# A nanobody against the ATP synthase epsilon subunit

The target is the ATP synthase F1 subcomplex epsilon subunit from Katanobacteria: MKSNPITDHLEVTVRSRDKNYFTGRALSISSQNAKGPFDILPMHANFITLLTSNVTIKKETGEEQIVKIEKGVLRVMSGKVDVFVESLA

The starting nanobody, numbered sequentially: EVQLVESGGGLVQAGGSLRLSCAASGFTFSSKVMYWYRQAPGKEREWVAAIHPDGRTYYADSVKGRFTISRDNSKNTVYLQMNSLKPEDTAVYYCNVDIPIGMFRKRTYWGQGTQVTVSS

Folding the sequences together gives this model.
């Protein structure tokens, strides 16, 4: 059994109805939900949550991008992260 | 306990060179992406370079061609070779690592920093 290199990154899309804010590879996604801060890492985990704060994308380079939002939905499925921005901050 | 200790900073004339080191301990160094950041007085901290476990490197546009990041896994050390230094490179330089601490948690660690001052 051989590990796939894609387990060292996330495939990420951050968008609203009308705009794409980020599409690409990332090392992590960080934000907050009602229970506090969380970080999505390249792991075999599934997760859906409502976002209550900005989304910080740590790109494959290590550079960070912040998408300022008030509300959104984050879904993680097997290393794919979809963020749907509902309200901008 | 995770520790990152930078060294190698100092005062240098424009056009000169310095080599920074960051000694790491308390985690599996060889499997982590290691970073250099810098912070000039009155400015926000800025990403400089990254090196991945597989050897891939990335650089901020402002330092490409002048700075080289490298690592020695046998010494748990990451380096930043800085050539053709400019006064605008004056900053405190930090090494940095992110460590997973749970399924949906990471912790970001910073060294104490090392001052680099480039005189014109």
């Amino acid at each position: 059994m051989k590990s796939n290199p894609i387990t060292d990154h996330l495939e990420v899309t951050v968008r609203s109805r009308d705009k794409n804010y980020f599409t690409g590879r990332a090392l992590s996604i960080s934000s907050q939900n009602a229970k506090g801060p969380f970080d999505i890492l390249p792991m075999h985990a599934n997760f859906i949550t409502l976002l209550t704060s900005n989304v910080t994308i740590k790109k494959e380079t290590g550079e960070e991008q912040i998408v300022k939002i008030e509300k959104g939905v984050l879904r993680v499925m097997s290393g794919k992260v979809d963020v749907f921005v509902e309200s901008l901050a | 306990e995770v520790q990152l200790v930078e060294s190698g900073g100092g005062l240098v004339q424009a056009g000169g060179s310095l080599r920074l080191s960051c000694a790491a301990s308390g985690f599996t160094f060889s499997s982590k992406v290691m970073y250099w950041y810098r912070q000039a007085p009155g400015k926000e901290r800025e990403w400089v370079a990254a090196i991945h476990p597989d050897g891939r490197t990335y650089y901020a546009d402002s330092v490409k061609g002048r700075f080289t990041i490298s690592r020695d896994n046998s010494k748990n050390t990451v380096y930043l070779q800085m050539n053709s230094l400019k006064p605008e490179d004056t900053a405190v330089y930090y090494c940095n690592v992110d460590i997973p601490i749970g399924m949906f948690r990471k912790r970001t660690y910073w060294g104490q920093g090392t001052q680099v001052t480039v005189s014109s």

All structures and outcomes here are computed by a model, and none has been verified by measurement.

## The CDR1 and CDR2 face and the CDR3 loop

Q: In round 1, what does Y35→H/R56→Y/Y58→L do to the binder's CDR1 and CDR2?

A: Predicted binding is greatly reduced. In the parent sequence, Y35 rests against target K58 and G62, R56 forms salt bridges with target D8 and E60, and Y58 lies against target E60 and T61. The variant gives up a charge and shrinks both tyrosines, and the model cannot place it reliably.

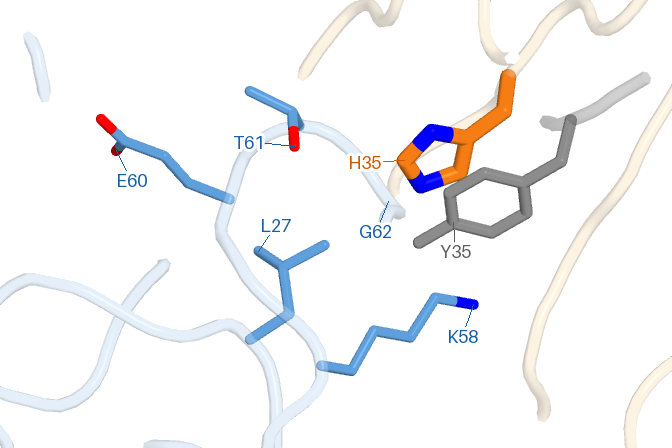
Y35→H near target K58 and G62, with the old side chain gray, the new one orange and target residues blue. Throughout, dashed lines are the polar contacts of just the one model drawn; a bond that most other predictions lack is treated as absent in the text.

Q: Round 2 reaches into CDR3 with Y58→R/M103→N/F104→Y. How does it fare?

A: It is predicted to bind far worse. Binder M103 touches target A45, while F104 nestles against target I40, A45 and F47 and makes a backbone hydrogen bond with target D39. Polar groups may suit this hydrophobic patch poorly, though Y58 changes too and no dependable pose emerges.

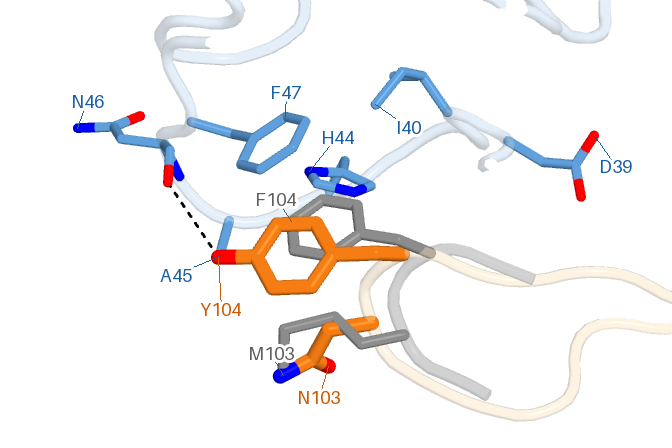
F104→Y and M103→N beside target I40, A45 and F47.

Q: What about V33→T/D98→V/F104→E, spanning CDR1 and CDR3?

A: Computed binding goes down sharply, leaving the pose uncertain. Binder V33 normally touches target L27, and D98 pairs with target K58. The variant removes that acid and puts another where F104 meets hydrophobic residues; either could be costly.

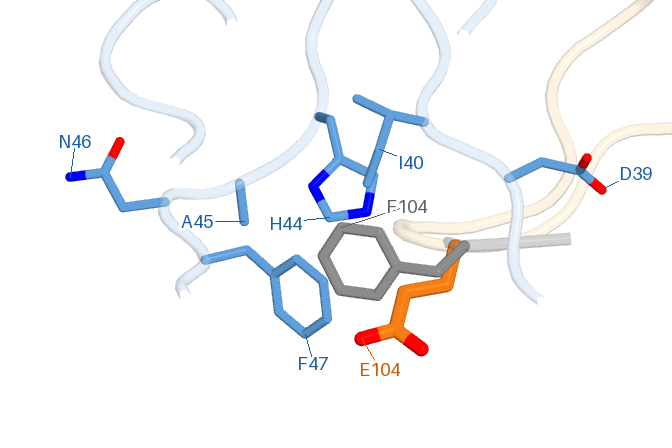
F104→E by target I40, A45 and F47.

Q: Does K32→R/T57→A/R105→S, one substitution in each CDR, make a difference?

A: Predicted binding is essentially unchanged, so the parent sequence stays. Binder positions 32 and 57 make no lasting contact, and 105 only grazes target D39 and L41, before and after. Hydrogen bonds from framework Y37 and W47 to the backbone of target G62 and T61 disappear, as does K106's contact with target L41, at little apparent cost.

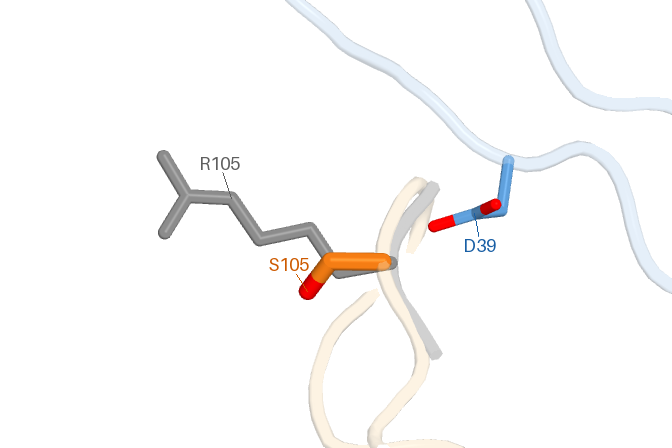
R105→S near target D39.

Q: Round 5 tries Y58→L/G102→N/F104→I. Can aliphatic side chains replace the rings?

A: This variant is much less likely to bind, by the model, and finds no clear placement. Leucine and isoleucine stay hydrophobic but may not cover target T61 and F47 as the rings do. Binder G102 has no steady contact, though glycine may help the loop turn.

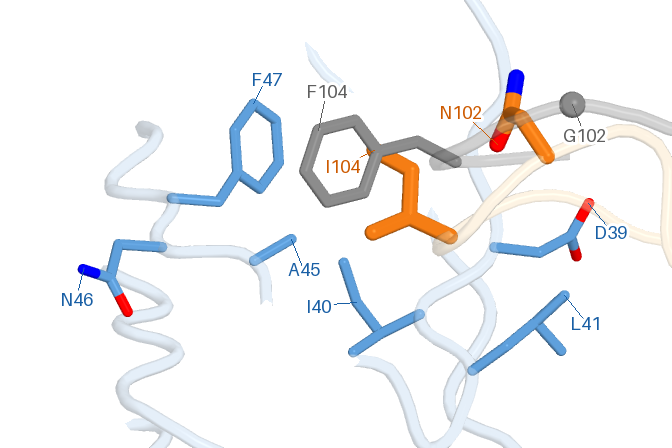
F104→I and G102→N, overlaid on the parent pose near target I40, L41 and F47.

Q: How does R56→L/R105→K/K106→N compare?

A: It is predicted to be very damaging. Binder K106 hydrogen-bonds to target S28, bonds through its backbone to target D39, and lies along target L41. Asparagine may be too short for that job, and leucine cannot keep R56's salt bridges. The model offers no trustworthy pose to tell these apart.

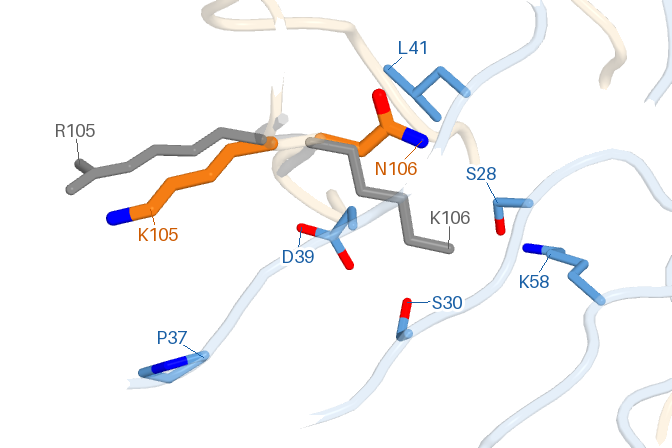
K106→N and R105→K, overlaid on the parent pose near target S28, D39 and L41.

Q: What follows from Y58→R/G102→N/F104→K?

A: Predicted binding is heavily reduced, with no settled pose. Both rings give way to positive charges, and lysine is an unlikely partner for the target's I40, A45 and F47.

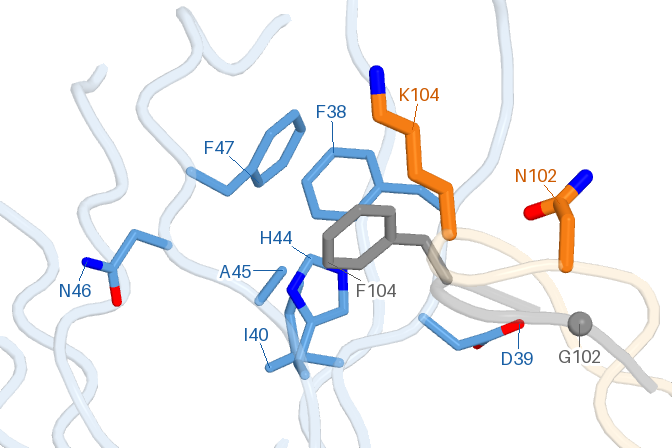
F104→K and G102→N beside target I40, A45 and F47.

Q: Round 8 changes consecutive CDR3 residues, F104→G/R105→G/K106→I. What happens?

A: Computed binding goes far down, and the binder's position is unresolved. The F104 ring and K106 amine are gone. Adjacent glycines may also loosen the stretch of backbone that pairs with target D39.

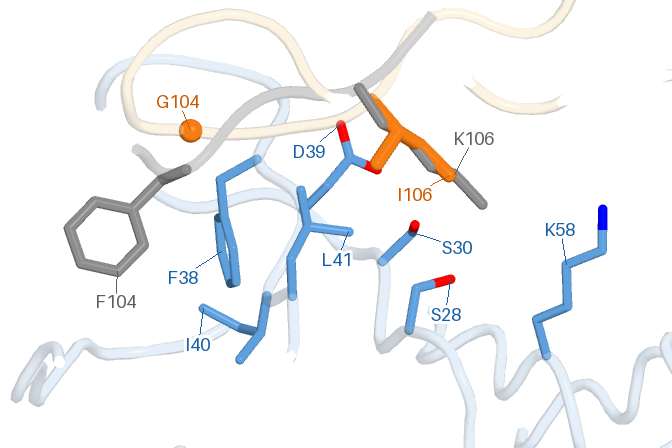
K106→I and F104→G, overlaid on the parent pose near target S28, D39 and I40.

Q: And R56→Y/Y58→H/M103→L?

A: The variant is predicted to bind much worse, without a reliable pose. Leucine resembles the methionine beside target A45, but CDR2 loses its charge near target D8 and E60 and has a smaller ring for target T61. Round 1 alters the same CDR2 pair, which casts suspicion on it.

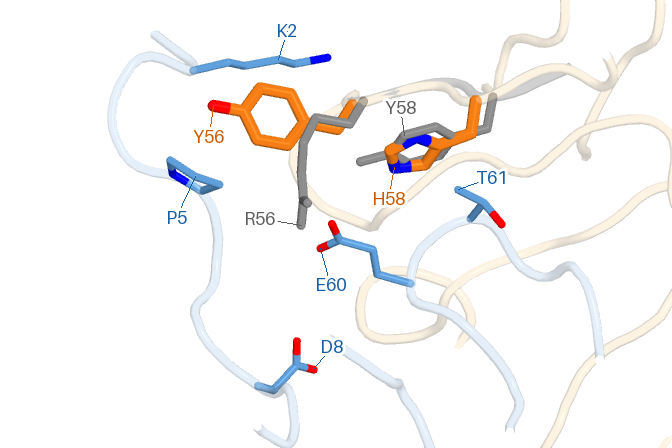
Y58→H and R56→Y near target D8, E60 and T61.

Q: What does the model make of R56→K/G102→Y/R105→S?

A: It finds binding far less likely and cannot settle on a placement. R105→S is tolerated in round 4, which points toward the other substitutions. Lysine keeps the charge but lacks arginine's forked tip for target D8 and E60, while tyrosine could strain the loop at 102.

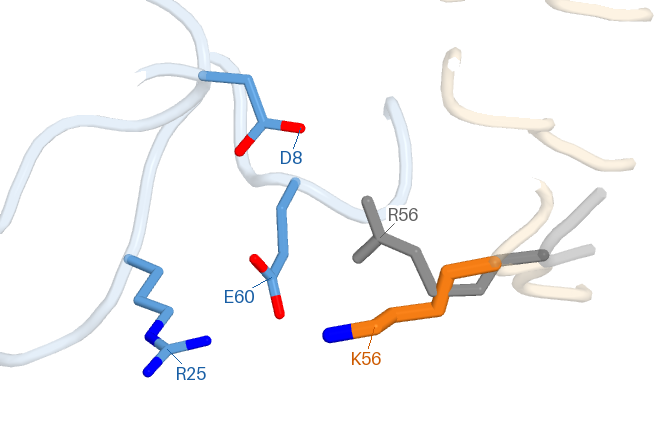
R56→K near target D8 and E60.

Q: Round 11 brings H52→D/F104→H/K106→R. Is it tolerated?

A: Predicted binding is severely reduced, and no pose is convincing. Binder H52 touches target L27 and hydrogen-bonds to the backbone of target E60, so aspartate would bring one acid near another. CDR3 keeps a ring and a positive charge, but with different shapes.

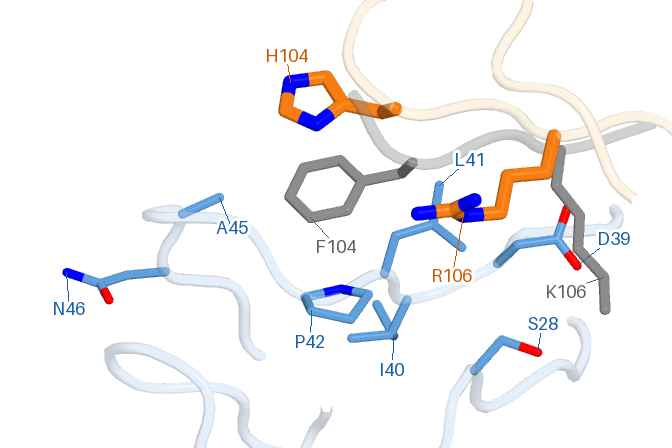
K106→R and F104→H, overlaid on the parent pose near target S28, D39 and I40.

Q: How does Y35→N/R56→Y/P100→V turn out?

A: Computed binding goes down steeply, with the complex poorly defined. Binder P100 sits against target L41 and may stiffen CDR3, which valine would do less well. Y35's ring and R56's charge also go, so the cause remains open.

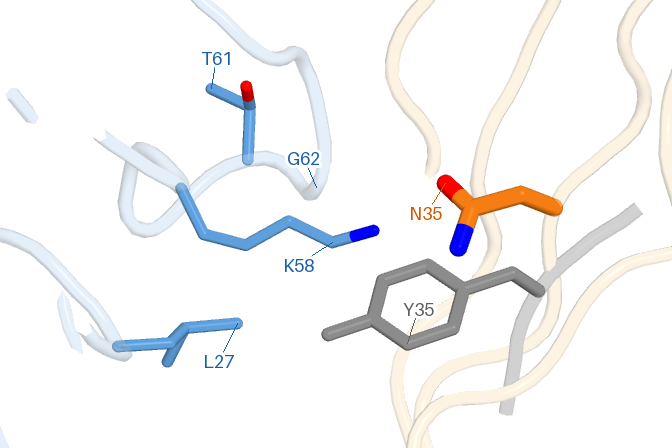
Y35→N near target K58 and G62.

## The rim and the surface facing target L27

Q: Round 13 combines T57→A in CDR2 with I101→T/R105→S in CDR3. What is the result?

A: Predicted binding is improved, and this becomes the parent sequence. Binder positions 57 and 101 make no steady contact, 105 still only brushes target D39 and L41, and the Y37 and W47 hydrogen bonds again vanish. Round 4 differs in having K32→R instead of I101→T, so a polar residue at 101 may help, but the contacts do not explain the gain.

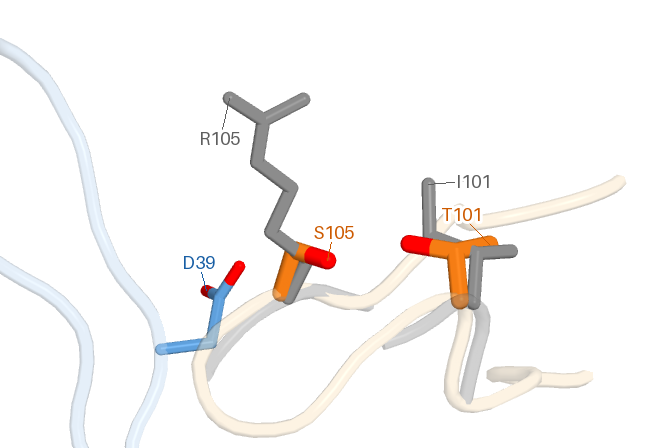
R105→S and I101→T, shown with target D39.

Q: On that parent, what does V33→L/Y35→T in CDR1 with T108→S in CDR3 do?

A: It is predicted to be advantageous, and all three substitutions are carried forward. Binder L33 keeps the contact with target L27, perhaps fitting more snugly. T35 gives up tyrosine's contacts with target K58 and G62, and 108 stays clear of the target. Binder K106 also no longer sits near target K58, which may ease repulsion between the lysines.

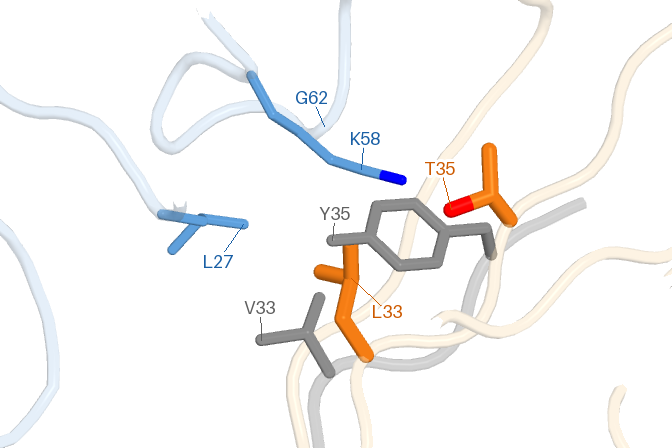
V33→L and Y35→T by target L27, K58 and G62.

Q: What if L33→V/T35→Y/S105→R restores those starting residues?

A: The variant is predicted to bind worse, despite new contacts. V33 still touches target L27, Y35 regains target K58 and G62, and R105 meets target P37 and pairs with target D39. R56 also recovers a salt bridge with target D8 that the parent has lost. However, binder K106 is again near target K58, consistent with repulsion mattering. S108 remains, so it alone is apparently not enough.

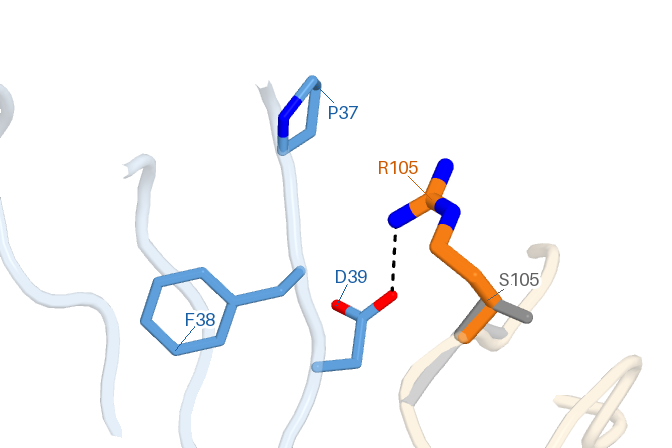
S105→R beside target P37 and D39.

## Around the target's K58 and hydrophobic patch

Q: Round 16 alters CDR3 with D98→N/G102→S/F104→T. How does it do?

A: Predicted binding is greatly reduced. Neutral N98 only skims target K58, losing the salt bridge, while 102 brushes target L41 as before. T104 keeps the backbone bond to target D39 but leaves target I40, A45 and F47 for H44, and M103 loses target A45. Backbone pairing alone seems insufficient.

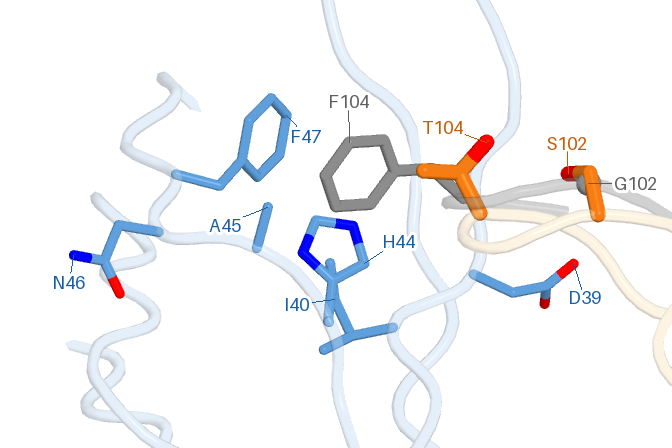
F104→T and G102→S near target D39, H44 and F47.

Q: What comes of H52→N/D98→W/S105→N?

A: Binding is much less likely, by the model, which yields no credible pose. Tryptophan cannot form a salt bridge with target K58, and asparagine may not reproduce H52's fit against target L27 and E60. Position 105, at the rim, is a weaker suspect.

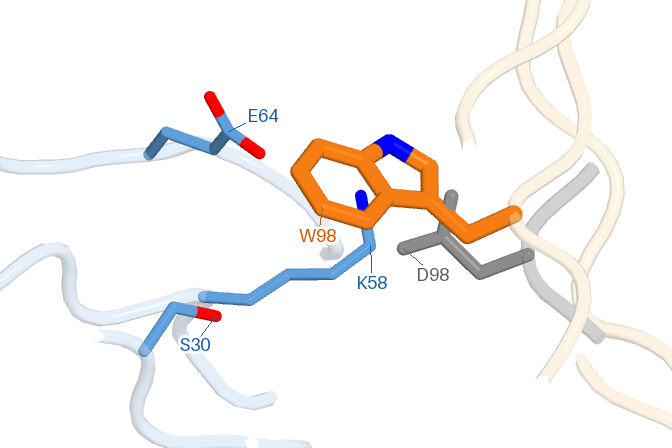
D98→W near target S30, K58 and E64.

Q: And L33→M/M103→F/S105→K?

A: Computed binding goes down. Binder M33 reaches target G62 as well as L27, and K105 hydrogen-bonds to the backbone of target P37. F103, though, loses target A45 and only grazes M43. That loss may outweigh the additions, though no substitution is tested alone.

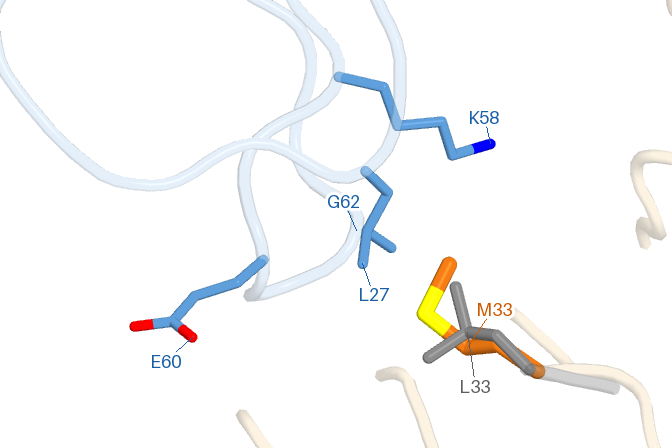
L33→M by target L27 and G62.

Q: Round 19 tries D98→Y/M103→P/F104→H in CDR3. What happens?

A: This variant is predicted to bind worse. Y98 trades the salt bridge for packing against target L27 and K58. P103 makes a backbone bond with target L41 and touches M43 and H44, while H104 leaves the hydrophobic patch and its D39 bond for target H44. K106 gains a salt bridge with target D39 but loses S28, and L33 and H52 lose target L27. The rearranged interface appears to be a poorer fit.

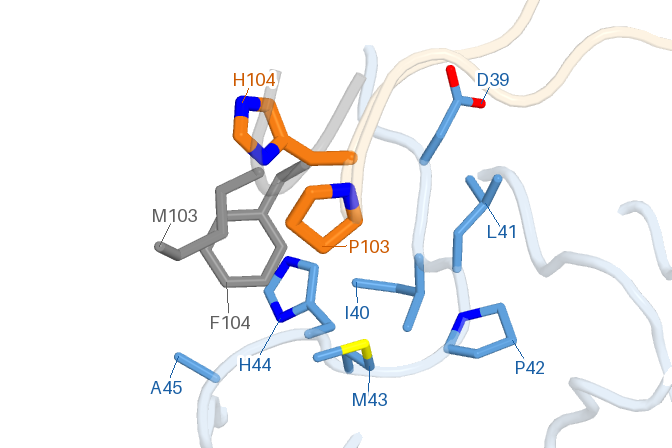
F104→H and M103→P near target L41, M43 and H44.

## What this target wants

The best design comes from round 14 and carries V33→L/Y35→T/T57→A/I101→T/R105→S/T108→S. It is predicted to bind far better than the start, with moderate confidence in the modelled interface.

Its sequence: EVQLVESGGGLVQAGGSLRLSCAASGFTFSSKLMTWYRQAPGKEREWVAAIHPDGRAYYADSVKGRFTISRDNSKNTVYLQMNSLKPEDTAVYYCNVDIPTGMFSKRSYWGQGTQVTVSS

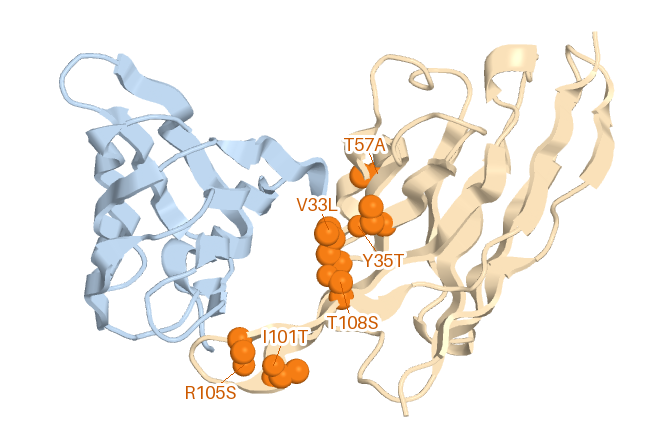
The final complex, with the target pale blue, the binder pale orange and the changed side chains as orange spheres.

Because substitutions always come in groups, individual roles are inferred. In CDR3, the predictions favor phenylalanine at 104 against target I40, A45 and F47, methionine at 103 by target A45, and proline at 100 on target L41. They favor an acid at 98 for target K58 and lysine at 106 for target S28, with the backbone of 104 and 106 bonded to target D39.

Elsewhere, they favor leucine at 33 and histidine at 52 against target L27, with the rings of W47 and Y58 on the target's T61 region. Small side chains suit 35 and 105 in the best combination. R56 and G102 are safest kept: neither holds a steady contact in the final design, yet every variant replacing either is predicted to bind far worse.

The predictions argue against losing the phenyl group at 104 or making it polar, neutralizing 98, crowding K106 toward target K58, and adding rim contacts at the expense of the central ones.